On one helix of this target sits an aspartate that draws in much of the partner's chemistry: a lysine, a tyrosine and a glutamine from the binder all converge on it, and glutamates nearby deepen the negative charge. The target is phosphoribosyl-ATP pyrophosphatase from bacteria, a histidine biosynthesis enzyme, and the binder is a nanobody. The comparisons below rest on computed interface scores and modelled structures; nobody has measured binding here.

Target sequence: MKQDILNSLDEILEQRKQASPDDSYTAKLFNDGIDSILKKVGEEATETVIASKSGKSADIIHEIADLWFHTLVLLKYHGLDSNDVLQELEGRFGLSGLEEKANRKK

Starting nanobody: QVQLQESGGGLVQAGGSLRLSCAVSGIPIRKANMYWYRQAPGKQRELVAIIYDDGSTKYADSAKGRFTISRDNTKNTVYLQMDNLKPEDTAVYYCNAPYQVFSYWGQGTQVTVSS

Numbering runs straight along each chain as shown. The aspartate is target Asp66. In the starting model, binder Lys31 in CDR1 forms salt bridges with it and with target Glu44 and Glu63, while Arg30 pairs with Glu47. Tyr99 and Gln100 in CDR3 hydrogen-bond to Asp66, and Val101 fills a greasy patch made by target Leu9, Ile12 and Phe69. On the other side, CDR2 meets target lysines: Tyr52 lies against Lys28, and Asp53 pairs with Lys40. This nanobody is the first reference.

The first candidate carries Pro28Ser, in CDR1. Pro28 only grazes target His62. If I had to sum up Pro28Ser in a word, it'd be worse, as the prediction has it, so the reference stays. The model does not place the new serine reliably enough to read its contacts. Serine is smaller and more polar than proline, so it may offer His62 less surface.

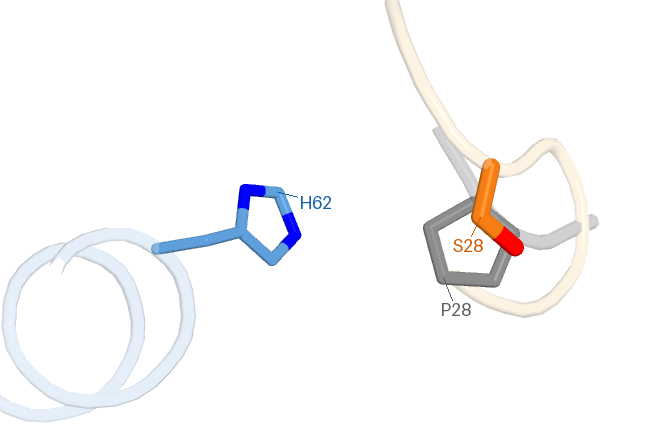
Close-up of Pro28Ser beside target His62, with the old side chain in gray, the new one in orange and the target in blue. Dashes in these pictures mark polar contacts in a single prediction; a bond that most other predictions lack is treated as absent in the text.

Next comes Tyr52Phe, in CDR2, where the tyrosine lies against target Lys28. In the model, this replacement renders the binder no more or less sticky toward the target, and the reference is kept. The position of Phe52 is too uncertain for its contacts to be described. Phenylalanine keeps the aromatic ring and drops only the hydroxyl, which probably explains the small effect.

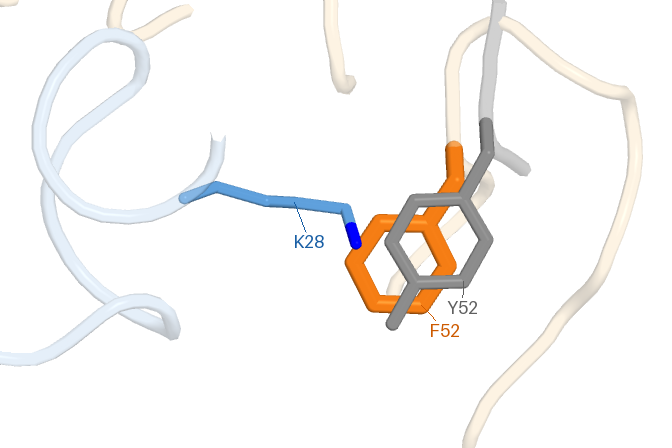
Close-up of Tyr52Phe, with target Lys28 drawn.

The following candidate pairs that same change with one in CDR3: Tyr52Phe/Tyr99His. Tyr52 rests on target Lys28, and Tyr99 hydrogen-bonds to target Asp66. Under the pair, predicted affinity for the target goes down, and the reference is unchanged. Neither new side chain is placed with confidence. Since Tyr52Phe alone is neutral against this same reference, the loss points to Tyr99His; the smaller histidine may not replace tyrosine's bond to Asp66.

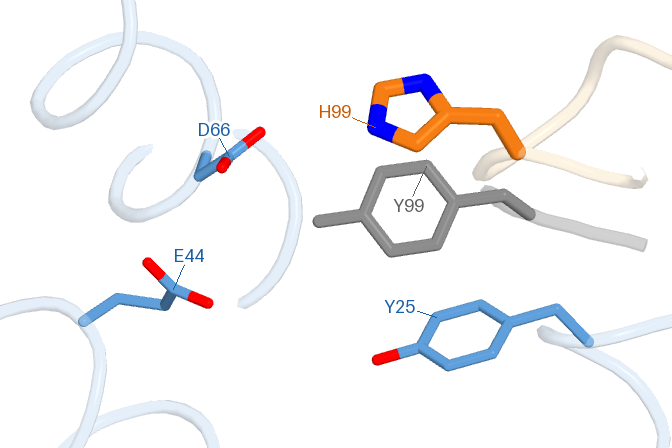
Close-up of Tyr99His, with target Tyr25, Glu44 and Asp66 drawn.

Pro98Gly moves to the start of the CDR3 contact region, where Pro98 lightly touches target Asp23, Ser24 and Tyr25. Predicted affinity of the binder following Pro98Gly, with the reference as the yardstick, increases by a large margin, and this candidate becomes the new reference. The contacts do not explain it: Gly98 grazes only Tyr25, Tyr35 no longer rests on Asp22, and Val101 lets go of Leu9. Losing proline's rigid ring may let the loop settle better, but that is a guess.

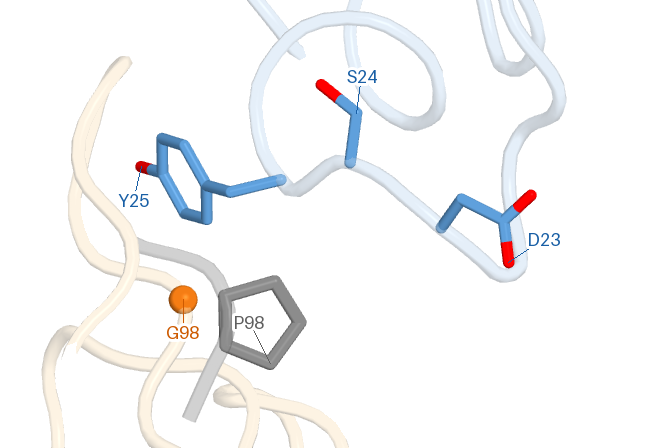
Close-up of Pro98Gly, with target Asp23, Ser24 and Tyr25 drawn.

Ile29Val trims a CDR1 side chain that has no lasting contact with the target. Relative to the reference, Ile29Val probably binds the same, according to the prediction, and it is not carried forward. Valine makes no lasting contact either. Swapping one greasy side chain for a slightly smaller one, away from the target, would be expected to matter little.

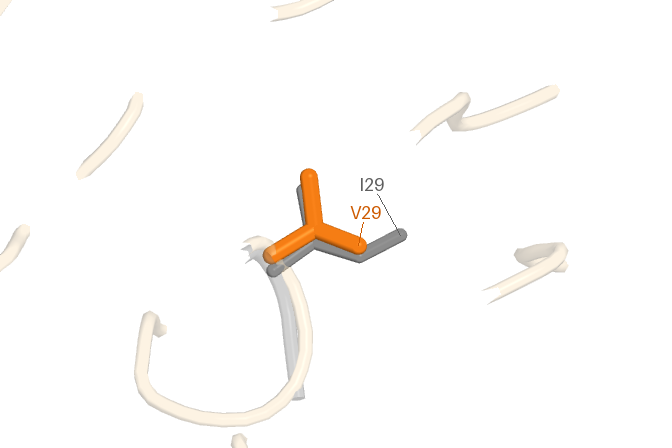
Close-up of Ile29Val, with no target residue close enough to be drawn.

Tyr52Phe/Asp54Ser alters two CDR2 residues. In the current reference, Tyr52 hydrogen-bonds to target Asp22 as well as lying against Lys28, while Asp54 has no steady partner. If I had to sum up the pair in a word, it'd be neutral, again as a prediction, and the reference stays. Phe52 keeps Lys28 but loses Asp22, and Ser54 finds no steady contact. The aromatic ring may matter more here than the hydroxyl, although two changes made together could also offset each other.

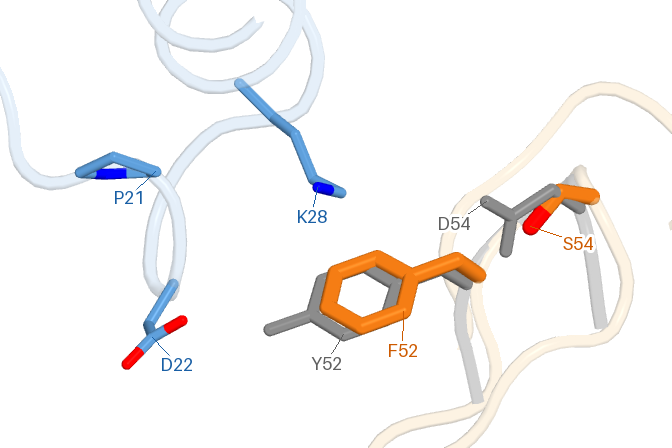
Close-up of Tyr52Phe/Asp54Ser, with target Pro21, Asp22 and Lys28 drawn.

Ala32Ser/Gly98Asn joins a CDR1 replacement to a second change at position 98. Ala32 has no steady target contact, and Gly98 just brushes Tyr25. In the model, the pair renders the binder stickier toward the target, so both replacements are carried into the new reference. Asn98 makes light contact with target Asp23, Ser24 and Tyr25; Ser32 still touches nothing steadily. A polar asparagine may suit this polar loop, but neither replacement is tested alone, so the credit stays shared.

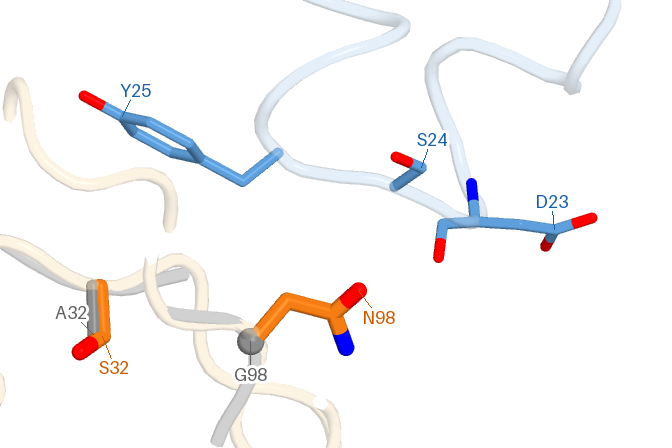
Close-up of Gly98Asn and Ala32Ser, with target Asp23, Ser24 and Tyr25 drawn.

Tyr99Lys returns to the CDR3 tyrosine that hydrogen-bonds to target Asp66. Under Tyr99Lys, predicted affinity for the target holds steady, and the reference is retained. Lys99 forms a salt bridge with Asp66 where the hydrogen bond had been. The positive charge suits the aspartate, and that gain may roughly balance the loss of the aromatic ring.

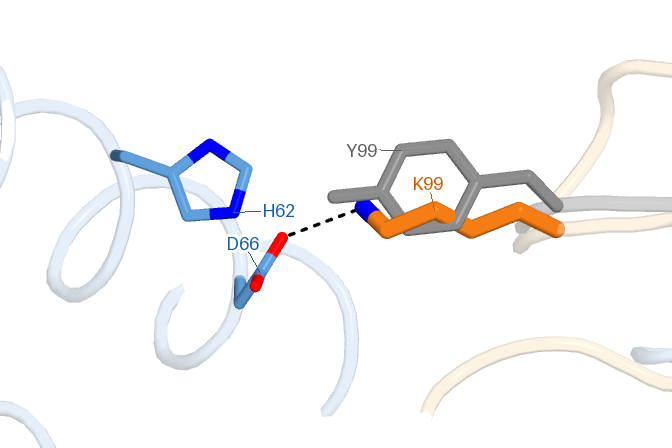
Close-up of Tyr99Lys, with target His62 and Asp66 drawn.

Asp53Glu/Gln100Val changes CDR2 and CDR3 together. Asp53 forms a salt bridge with target Lys40; Gln100 hydrogen-bonds to Asp66 and lies against Phe69. Predicted affinity of the binder following the pair, measured against the reference, decreases, and neither change is kept. Glu53 retains Lys40 and reaches Tyr25, but comes close to target Glu43, which is also negative. Val100 keeps Phe69 and loses Asp66. Either the like charges or the missing hydrogen bond could be to blame; the pair cannot say which.

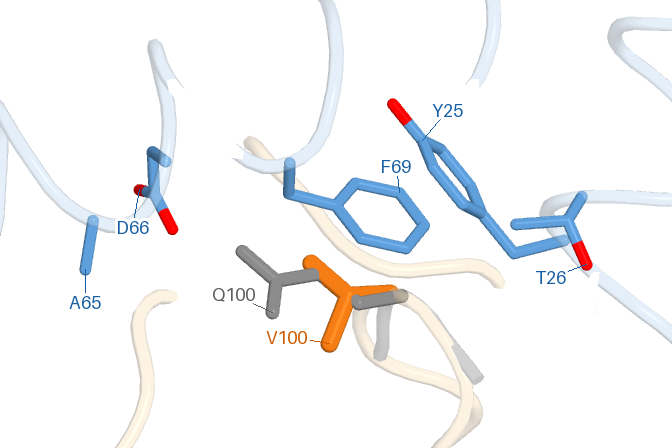
Close-up of Gln100Val, with target Tyr25, Thr26, Ala65, Asp66 and Phe69 drawn.

Gln100Tyr puts an aromatic side chain where glutamine bonds to target Asp66 and rests on Phe69. Relative to the reference, Gln100Tyr probably binds far worse, by the prediction, and the reference stands. Yet the modelled contacts grow: Tyr100 keeps the hydrogen bond to Asp66 and lies against Tyr25, Asp66, Phe69 and His70, while Pro28 gains His62 and Asp53 gains Tyr25. The contacts therefore do not account for the drop. Tyrosine's extra bulk may strain a space that fits glutamine.

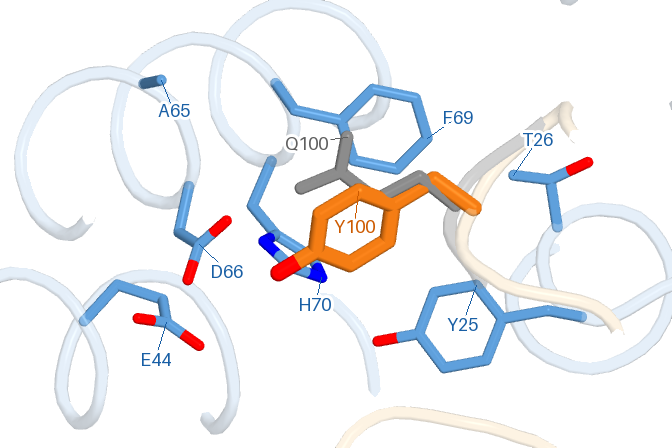
Close-up of Gln100Tyr, with target Tyr25, Thr26, Glu44, Ala65, Asp66, Phe69 and His70 drawn.

Tyr52Phe now appears alone in the reference that carries Ser32 and Asn98. Here Tyr52 hydrogen-bonds to target Asp22 and covers Lys28. If I had to sum up Tyr52Phe in a word, it'd be better, as predicted, and Phe52 joins the reference. The ring stays on Lys28 and the bond to Asp22 disappears, but neighboring Asp54 now forms a salt bridge with Lys28. That added charge pairing may be what tips the balance; it was unavailable when Asp54 was replaced by serine.

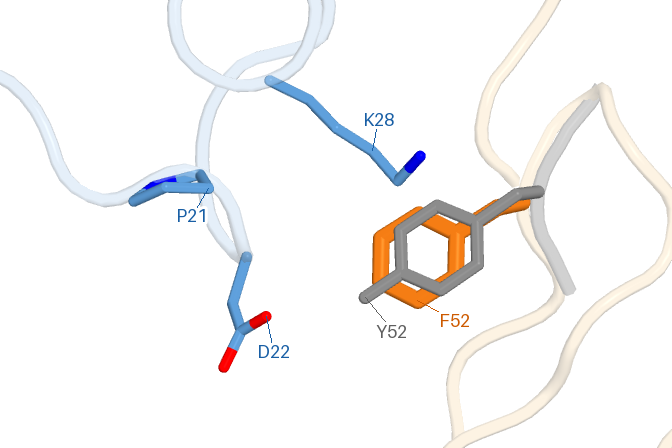
Close-up of Tyr52Phe, with target Pro21, Asp22 and Lys28 drawn.

Asp53Glu/Val101Phe again lengthens the acid at 53, this time with a larger side chain at 101. Asp53 pairs with target Lys40. Val101 nestles among Ile12, Leu13 and Phe69, and its backbone hydrogen-bonds to Arg16. In the model, the pair renders the binder far less sticky toward the target, and the reference remains. Phe101 keeps these contacts and adds Leu9; Glu53 holds Lys40 and touches Tyr25, but sits near Glu43, and Asp54 comes close to target Asp32. Repulsion between like charges may contribute, as may phenylalanine's size, and the two are not separated.

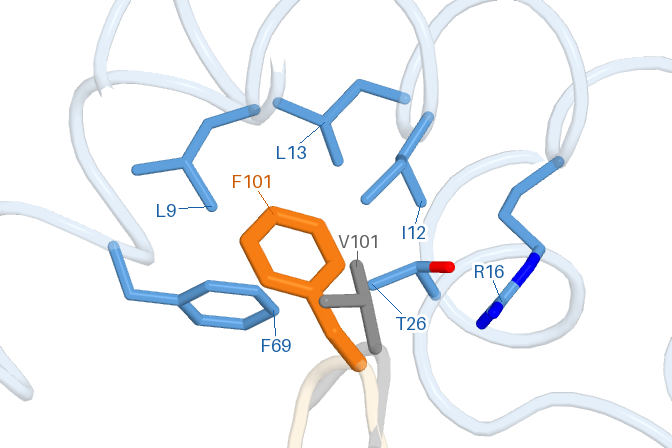
Close-up of Val101Phe, with target Leu9, Ile12, Leu13, Arg16, Thr26 and Phe69 drawn.

Phe52Leu/Lys58Thr changes two CDR2 positions. Phe52 covers target Lys28, and Lys58 lies against Asp22 while forming a salt bridge with it. Under this pair, predicted affinity for the target goes down sharply, and the reference is kept. Leu52 still rests on Lys28, but Thr58 has no steady contact, Ile50 comes away from Asp22, and Asp54 loses its salt bridge with Lys28. Losing the positive charge opposite Asp22 is a likely cost, though leucine may share the blame.

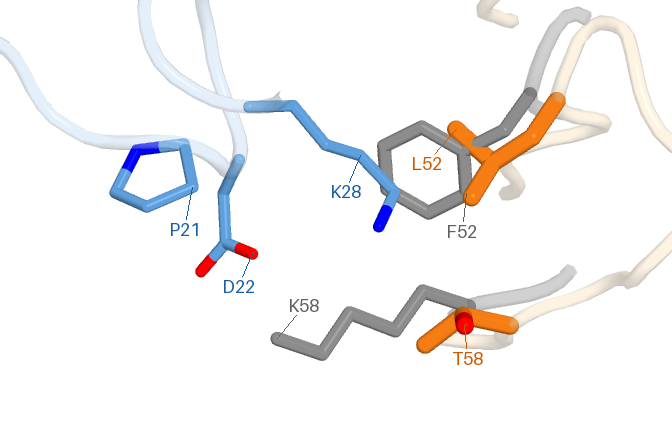
Close-up of Phe52Leu/Lys58Thr, with target Pro21, Asp22 and Lys28 drawn.

Val101Pro tests the greasy CDR3 position by itself, where valine meets target Ile12, Leu13 and Phe69 and its backbone bonds to Arg16. Predicted affinity of the binder following Val101Pro, with the reference for comparison, decreases by a large margin, and the reference holds. The proline cannot be placed reliably, so its contacts remain unknown. Proline is rigid and its backbone has less capacity for hydrogen bonding, which may make it a poor stand-in here.

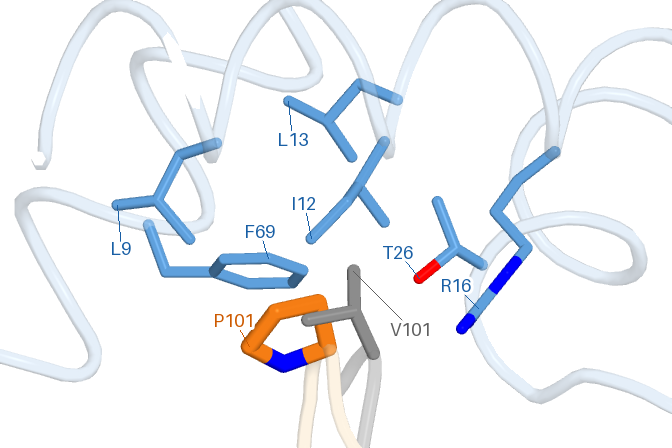
Close-up of Val101Pro, with target Leu9, Ile12, Leu13, Arg16, Thr26 and Phe69 drawn.

Pro28Glu/Phe52Leu combines CDR1 and CDR2. Pro28 lies against target His62, and Phe52 against Lys28. Relative to the reference, the pair probably binds worse, by the prediction, and is set aside. Glu28 hydrogen-bonds to His62 but comes near Glu63 and Asp66; Leu52 stays on Lys28, while Asp54 loses its salt bridge there. A negative side chain beside acidic residues is an expected penalty, but leucine's part cannot be ruled out.

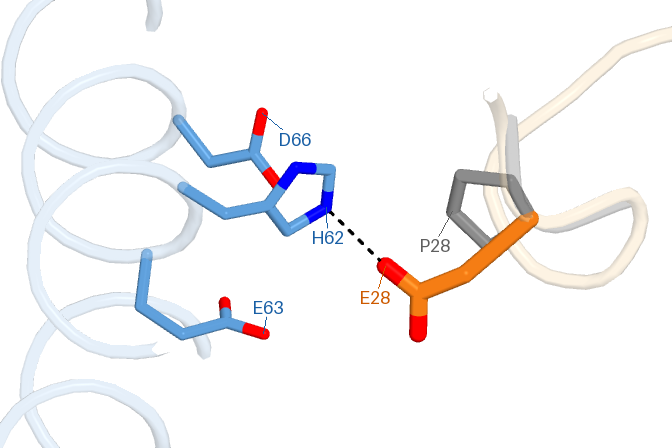
Close-up of Pro28Glu, with target His62, Glu63 and Asp66 drawn.

Gln100Leu swaps the glutamine that bonds to target Asp66 and rests on Phe69 for a greasy side chain of similar size. If I had to sum up Gln100Leu in a word, it'd be worse, as predicted, and the reference is unchanged. Leu100 keeps Phe69 but gives up Asp66. Tyr99 picks up a hydrogen bond to His62, while Asp54 loses its salt bridge with Lys28. Leucine's side chain cannot hydrogen-bond, so it probably leaves Asp66 poorly served.

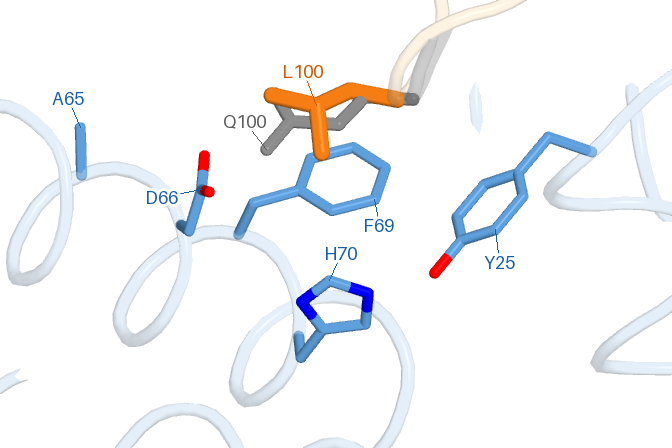
Close-up of Gln100Leu, with target Tyr25, Ala65, Asp66, Phe69 and His70 drawn.

The overall best is therefore the reference carrying Ala32Ser, Tyr52Phe and Pro98Asn relative to the start. It is predicted to be far better than the starting nanobody, with moderate confidence in its modelled interface.

Final nanobody: QVQLQESGGGLVQAGGSLRLSCAVSGIPIRKSNMYWYRQAPGKQRELVAIIFDDGSTKYADSAKGRFTISRDNTKNTVYLQMDNLKPEDTAVYYCNANYQVFSYWGQGTQVTVSS

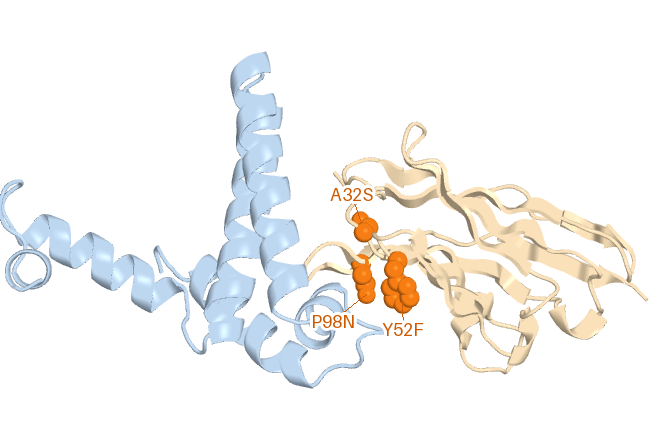
The whole final complex, with the target in pale blue, the binder in pale orange and the side chains that differ from the start as orange spheres.

What the predictions favor is a binder that matches charge on both sides of the site. Toward the target's acidic helices, Arg30 and Lys31 supply positive charge, though neither is varied here. Position 99 needs a partner for Asp66: tyrosine and lysine score alike, while histidine appears to fall short. Position 100 favors glutamine, polar enough for Asp66 and slim enough to lie on Phe69; leucine and tyrosine each lose alone, and valine loses in company. Position 101 favors valine in the greasy patch. Proline is strongly disfavored, and phenylalanine fails alongside Asp53Glu.

Toward the target's lysines, position 52 favors an aromatic ring, with phenylalanine equal to or better than tyrosine depending on the background; leucine appears only in losing pairs. Asp54 seems useful when it reaches Lys28. Asp53 suits Lys40, and the longer glutamate is best treated with caution, since both pairs containing it lose. Lys58 looks worth keeping opposite Asp22. At position 98, glycine clearly beats proline, and asparagine does better still when Ala32Ser comes with it. Position 28 favors proline over serine, and a negative charge there looks risky. Above all, more modelled contacts do not guarantee a better prediction, as Gln100Tyr shows.